Designing a minibinder against a Caldilineaceae transcriptional repressor

The target is a transcriptional repressor from a Caldilineaceae bacterium.

Target sequence: MSKRSNNQHSPLIAELRGRGLRITPQRVIILQAIESLSGHVTAEEIYTAVQEVNAYISLATVYRTLDMLKDLGLVAESNMGTSTTHYALRTHSDHHHAVCRICNRSIDLPLDYFESMARRLDNEHHFVADVNHLVILGWCRECLPEKSD

Starting binder: GHKRVKALLKRLIARTKEEMKANADDLEFQQRGFQVYMFLKRLQSAIDEYKSPKRVLRIMRRYFKRQYEAAKDNPAFRALMEEFIRLVEEELAQ

The two are predicted to dock like this:
Amino acid sequence: MSKRSNNQHSPLIAELRGRGLRITPQRVIILQAIESLSGHVTAEEIYTAVQEVNAYISLATVYRTLDMLKDLGLVAESNMGTSTTHYALRTHSDHHHAVCRICNRSIDLPLDYFESMARRLDNEHHFVADVNHLVILGWCRECLPEKSD
Amino acid sequence: GHKRVKALLKRLIARTKEEMKANADDLEFQQRGFQVYMFLKRLQSAIDEYKSPKRVLRIMRRYFKRQYEAAKDNPAFRALMEEFIRLVEEELAQ
């Protein structure tokens, strides 16, 4: 599909458009916040990030957007208690990711990249890990801080 | 030094927010503008971890150039990135 340049910017937005869903400017910001914050996030964390750029986005709008994504199977709830509901993107990626904490550059890693770690868990701790779709946070060399050690 | 780069970061954050408001109905601008906003906030939070102000400026310049190249079909966003690149290059020339 030669017109896929839009997909290079946001897979979530492209997925919603492919399903025929209306994408509003407020939803774009919320979706981008979910993608940018990585890992598991709360509605309040999303709200805090998006409110700074668009004061018209309410917490209620954030919840409605998360509910819509959940109903579509695009985010998963992870409940650590009633006050700490977390949301994470459901990806269909067959890769792990290493993501720079500063510039958000992403490196795709094959699913077997951490096989030796999983083997160590089994051998050393008798834990059979289901290592799938990890997001490893760090720094690319250009953004790596100058450590004093 | 860091005072000048911290001031520049504050200016760029404010400019990004202003331009997002001015382009509120441009979906690509909202998406990319928010990416830029988050990058600047992350860099602002981490700035004291960098000994060299020039290192911070080079990180910004590289990031803005990448954003410019990625936004081929959005002249308003490309114009903002050009403005940011110019400001960073002016600071590097100090």

All structures and binding effects here are computed predictions, not measurements.

1. Problem: How would M20Q with R62A alter the interaction with the target? Solution: They are predicted to weaken it. Binder Met20 lies against target Ile29 and Val53, whereas Gln20 only grazes Val53. Alanine also removes binder Arg62's salt bridge to target Glu142. Either loss could matter, and the starting binder remains the working design.

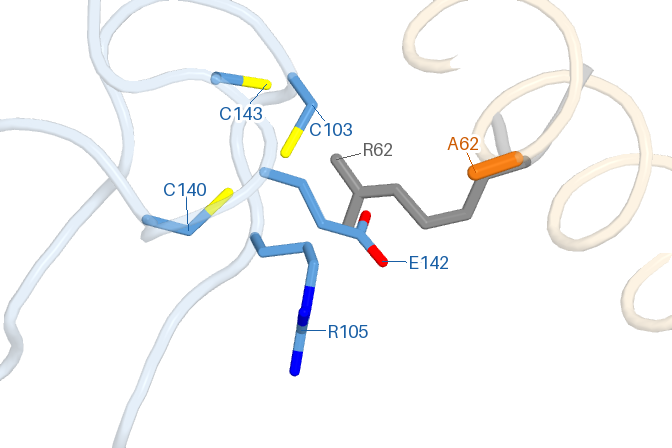
R62A near target Arg105, Glu142 and Cys143, with the old side chain gray, the new one orange and target residues blue. Only one of the repeated predictions is pictured each time, with dashes for its possible hydrogen bonds; the discussion ignores those that don't recur across predictions.

2. Problem: Is my colleague right that the M20V, Q31F variant binds more poorly than the working design? Solution: Yes, according to the prediction, so both changes are dropped. The shorter valine no longer reaches target Ile29. Phenylalanine cannot make binder Gln31's hydrogen bonds to target Gln32 and the His9 backbone, and it loses contact with target Ile13 and Val28. Either position may be responsible.

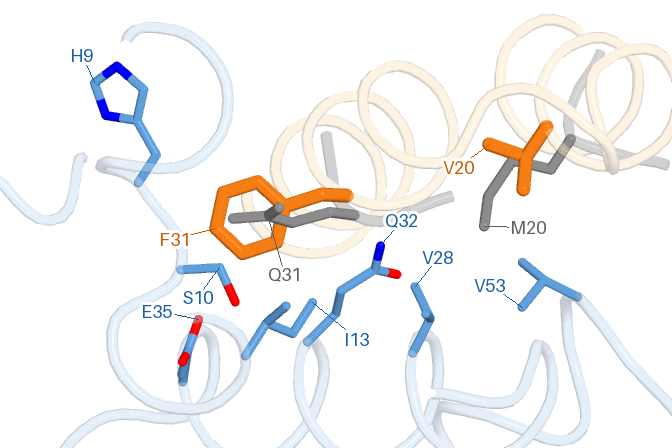
Q31F and M20V with target His9, Ile13, Val28, Gln32 and Val53.

3. Problem: Is the combination of Q31I, F34H and E49Q an upgrade? Solution: No, it is a large predicted downgrade and is discarded. The variant cannot be placed reliably on the target, so its contacts are unknown. Binder Phe34 sits in a mostly nonpolar patch including target Ile29, Ala33, Ala49, Val50 and Val53. Polar histidine may suit that patch poorly, though the other changes could contribute.

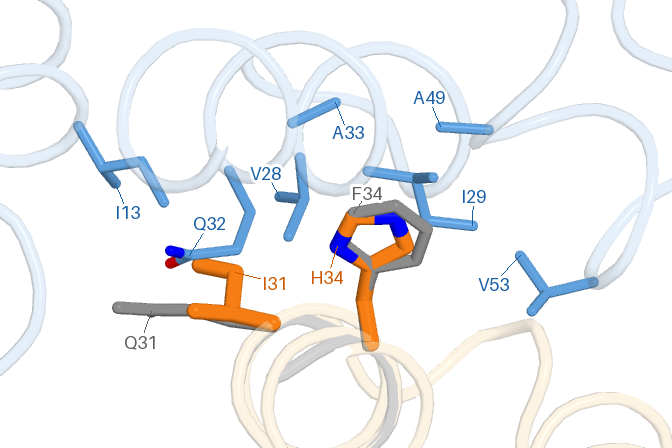
F34H and Q31I laid onto the earlier design's pose, near target Ile13, Val28, Ile29, Ala33 and Val53.

4. Problem: Do F34M and L43V strengthen the binder's hold? Solution: Yes, modelled binding is stronger, and both enter the working design. Binder Met34 covers nearly the same patch as phenylalanine, perhaps fitting it better through flexibility. Binder position 43 only brushes target Ile102 before and after, while binder Arg42 moves its hydrogen bond from the backbone of target Ser36 to that of Ile102. Neither change can be credited alone.

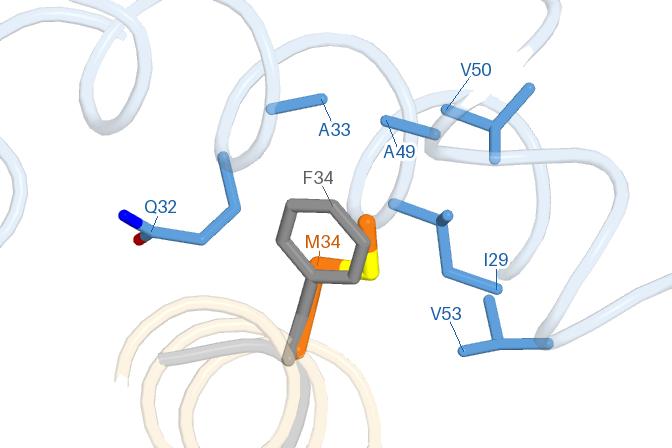
F34M among target Ile29, Gln32, Ala33, Ala49, Val50 and Val53.

5. Problem: Does Y63D help or hurt? Solution: Neither, in the prediction. Binder Tyr63 rests on target Cys103, which the small, charged aspartate hardly reaches. That contact therefore seems to contribute little. The working design keeps its tyrosine.

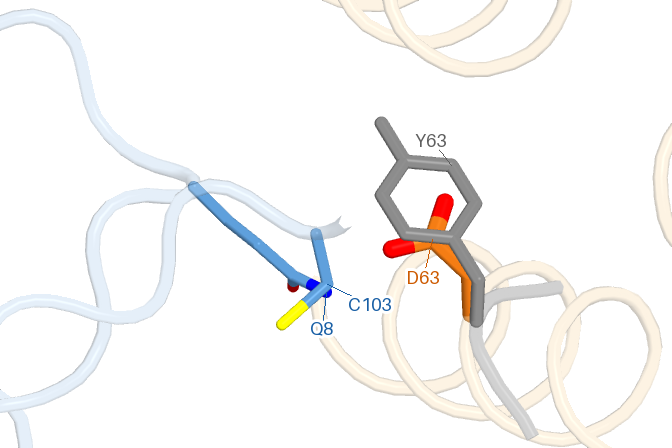
Y63D with target Gln8 and Cys103.

6. Problem: How would D25G, F39Y and R42E affect the interaction? Solution: They are expected to weaken it greatly, and none is kept. Binder Glu42 forms a salt bridge with target Arg101, but arginine's hydrogen bonds to the target backbone at Arg101 and Ile102 disappear. Glutamate cannot donate such bonds, which may be the cost. However, binder Tyr39 also loses target Cys103, and binder Gly25 gives up a faint contact with target Pro25.

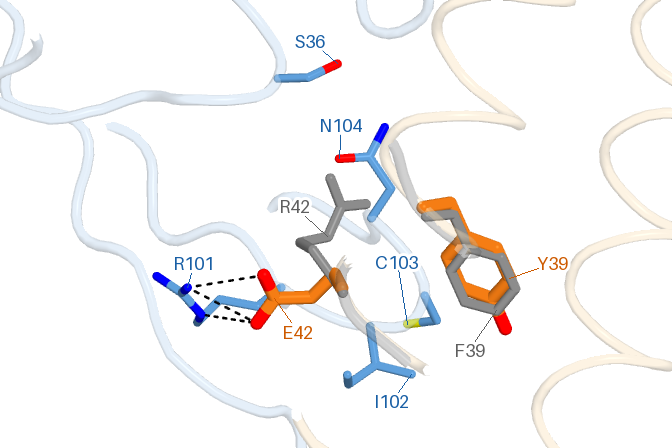
R42E and F39Y near target Arg101, Ile102 and Cys103.

7. Problem: My colleague thinks the L27F, R55Q, R62N variant binds less well than the working design. Is that true? Solution: No, predicted binding is comparable, and the working design stands. Binder Phe27 keeps target Val28 while trading Thr24 and Pro25 for Arg17 and Ile23. The salt bridges to target Glu146 and Glu142 go, but binder Gln55 and Asn62 hydrogen bond to the same stretch, so neutral polar groups may suffice there.

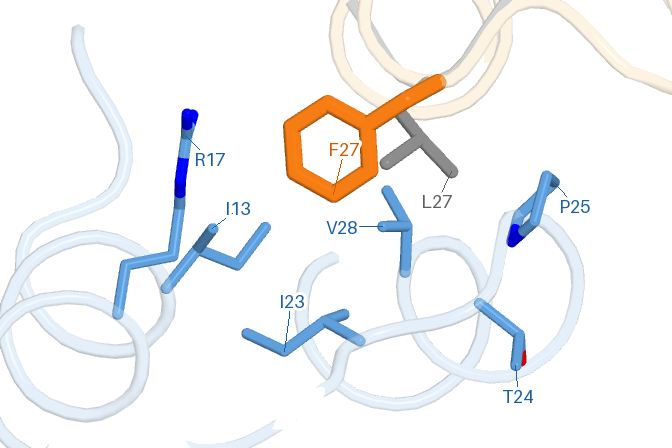
L27F beside target Arg17, Ile23, Thr24, Pro25 and Val28.

8. Problem: Do L27D, R32E and K51A amount to an upgrade? Solution: No, they are a steep computed downgrade and are left out. Binder Asp27 loses leucine's packing against target Thr24, Pro25 and Val28. Binder position 32 has only marginal contacts either way, and binder Ala51 retains the backbone hydrogen bond to target Glu146. Placing a charge against the nonpolar surface is thus the likeliest cause, though it is not isolated.

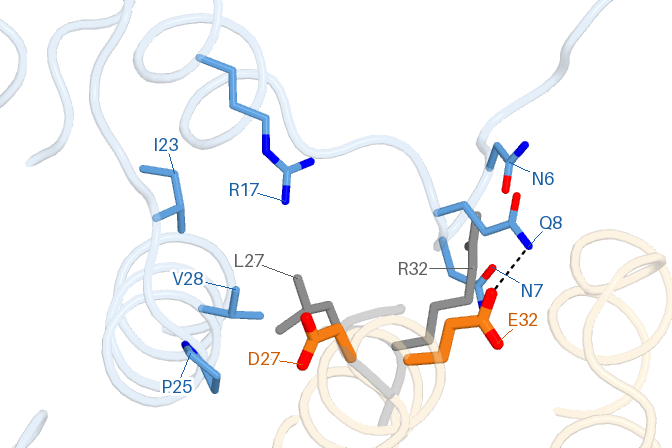
L27D and R32E with target Asn6, Gln8, Pro25 and Val28.

9. Problem: Does K17W tighten the binder's grip on the target? Solution: No, predicted binding gets much weaker, so lysine stays. Tryptophan still touches target Glu52 and Val53 but cannot reproduce binder Lys17's salt bridge to Glu52. Binder Met20 and Leu27 also lose packing, suggesting that the bulky ring disturbs the fit as well as removing a useful charge.

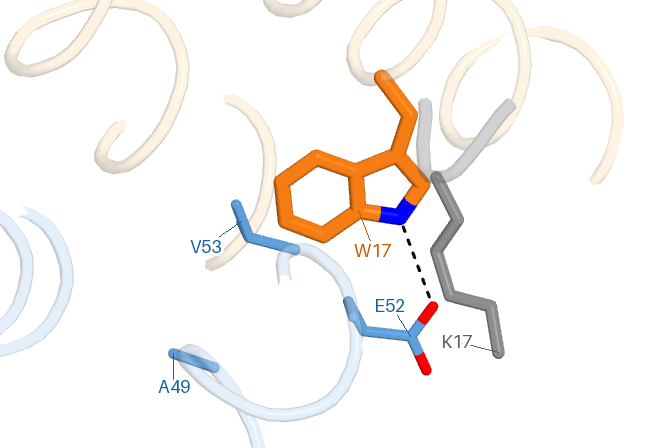
K17W next to target Ala49, Glu52 and Val53.

10. Problem: Do E28G and R42W help or hurt? Solution: They hurt modelled binding badly and are set aside. Binder Trp42 lies against target Arg101, Ile102 and Trp139 without arginine's hydrogen bonds to the backbone, and binder Lys17 loses its salt bridge. Binder position 28 makes no lasting target contact, but glycine could destabilize its helix, so both changes are suspects.

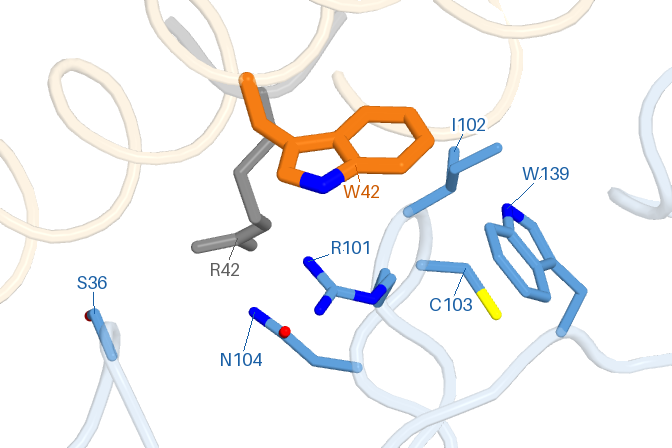
R42W near target Arg101, Ile102 and Trp139.

11. Problem: What would Q67F do to the interaction? Solution: It is predicted to strengthen it, and the working design adopts it. Neither side chain at binder position 67 touches the target consistently, so direct contact does not explain the gain. The effect may be indirect: nearby in the third helix, binder Arg62 and Tyr63 gain hydrogen bonds to target Glu142.

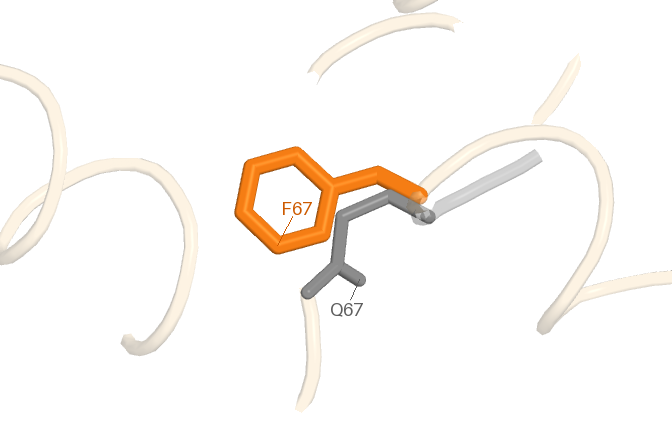
Q67F, with no target residue close enough to be drawn.

12. Problem: Does the Y37F variant bind more poorly than the working design, as my colleague suspects? Solution: No, computed binding is similar, and the change is not taken up in this round. Both rings rest against target Glu52 and Val53, so the hydroxyl appears dispensable. Binder Lys41 gains a salt bridge to target Glu52 without evident benefit.

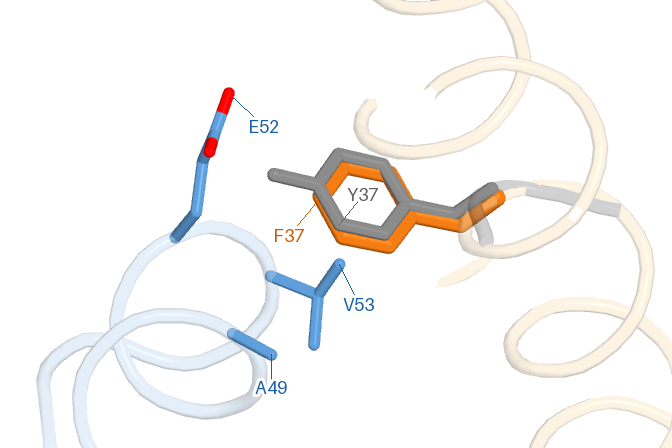
Y37F beside target Ala49, Glu52 and Val53.

13. Problem: Is combining L27V, Y37F and Y50F an upgrade? Solution: Yes, a predicted upgrade, and all three are carried forward. Binder Phe50 gives up tyrosine's hydrogen bond to the target Cys143 backbone, keeps Pro145 and gains Ile102 and Trp139, a nonpolar setting suited to a plain ring. Binder Val27 meets target Pro25 and Val28, and binder Phe37 keeps tyrosine's contacts. Since Y37F alone is neutral, the gain probably involves one or both of the others.

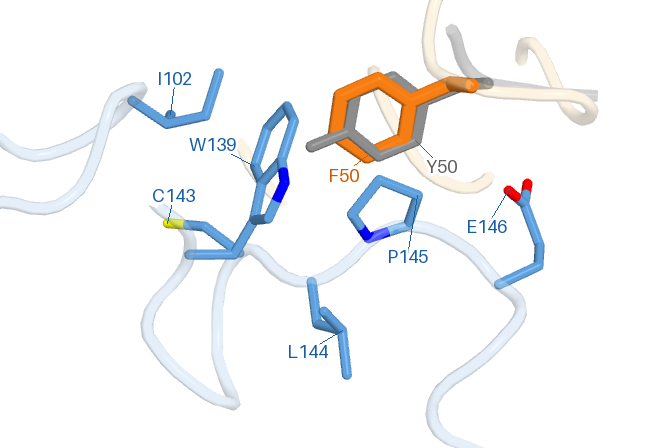
Y50F among target Ile102, Trp139, Cys143 and Pro145.

14. Problem: Do E19L, Q31H and D73G strengthen how the binder holds on? Solution: No, predicted binding weakens, and they are dropped. Binder His31 keeps glutamine's contacts with target Ile13 and Val28 and adds a hydrogen bond to Gln32. Binder positions 19 and 73 have no steady target partners. Binder Arg42 and Glu49 lose packing against target Arg101, but the contacts do not reveal which change causes this.

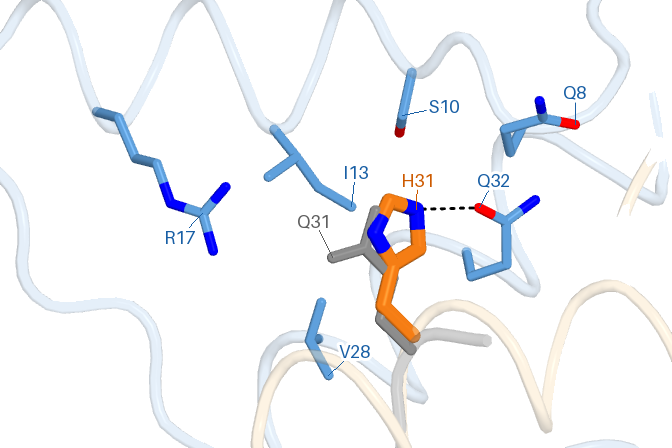
Q31H near target Gln8, Ile13, Val28 and Gln32.

15. Problem: Does Q31H with D48G help or hurt? Solution: Neither, as modelled, so the working design is unchanged. Binder His31 again adds a hydrogen bond to target Gln32, while binder position 48 stays off the interface. Histidine appears tolerated, which points toward E19L, D73G or both as the source of the previous round's loss.

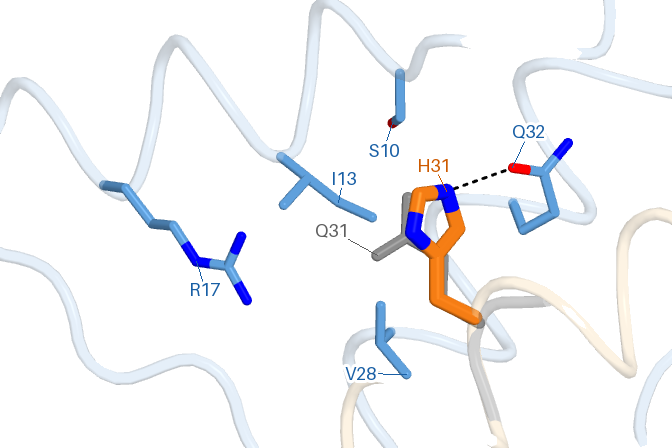
Q31H with target Ser10, Ile13, Val28 and Gln32.

The best design overall comes from round 13. It carries L27V, F34M, Y37F, L43V, Y50F and Q67F, has a confidently modelled interface, and is predicted to bind far better than the start.

Final binder: GHKRVKALLKRLIARTKEEMKANADDVEFQQRGMQVFMFLKRVQSAIDEFKSPKRVLRIMRRYFKRFYEAAKDNPAFRALMEEFIRLVEEELAQ

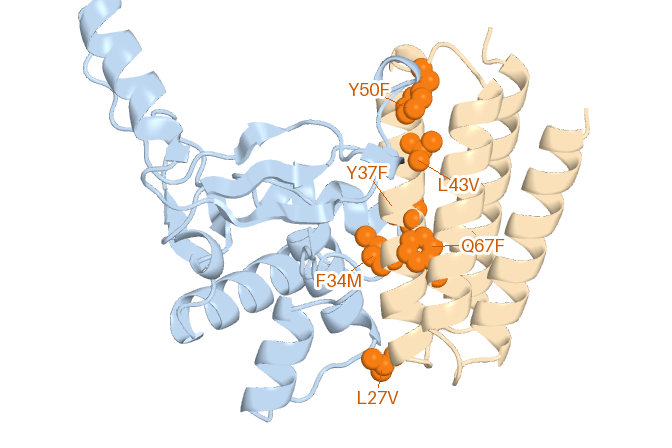
The final complex, with the target pale blue, the binder pale orange and side chains that differ from the start as orange spheres.

The predictions favor nonpolar side chains over the target surface formed by Pro25, Val28, Ile29, Ala49, Val50 and Val53. On the binder, that means methionine at 20 and 34, valine, leucine or phenylalanine at 27, and an aromatic ring at 37. Alongside these, they favor binder Lys17 opposite target Glu52, and glutamine or histidine at binder position 31.

Around target Ile102, Trp139 and Pro145, they favor binder Phe50 for packing and binder Arg42 for hydrogen bonding to the backbone. Binder Phe67 appears to help from outside the interface, while binder positions 55, 62 and 63 accept some other polar residues.

The predictions argue against tryptophan at binder position 17. With less certainty, because these changes come in groups, they also argue against a shorter or polar residue at 20, aspartate at 27, purely nonpolar residues at 31, histidine at 34, and glutamate or tryptophan at 42.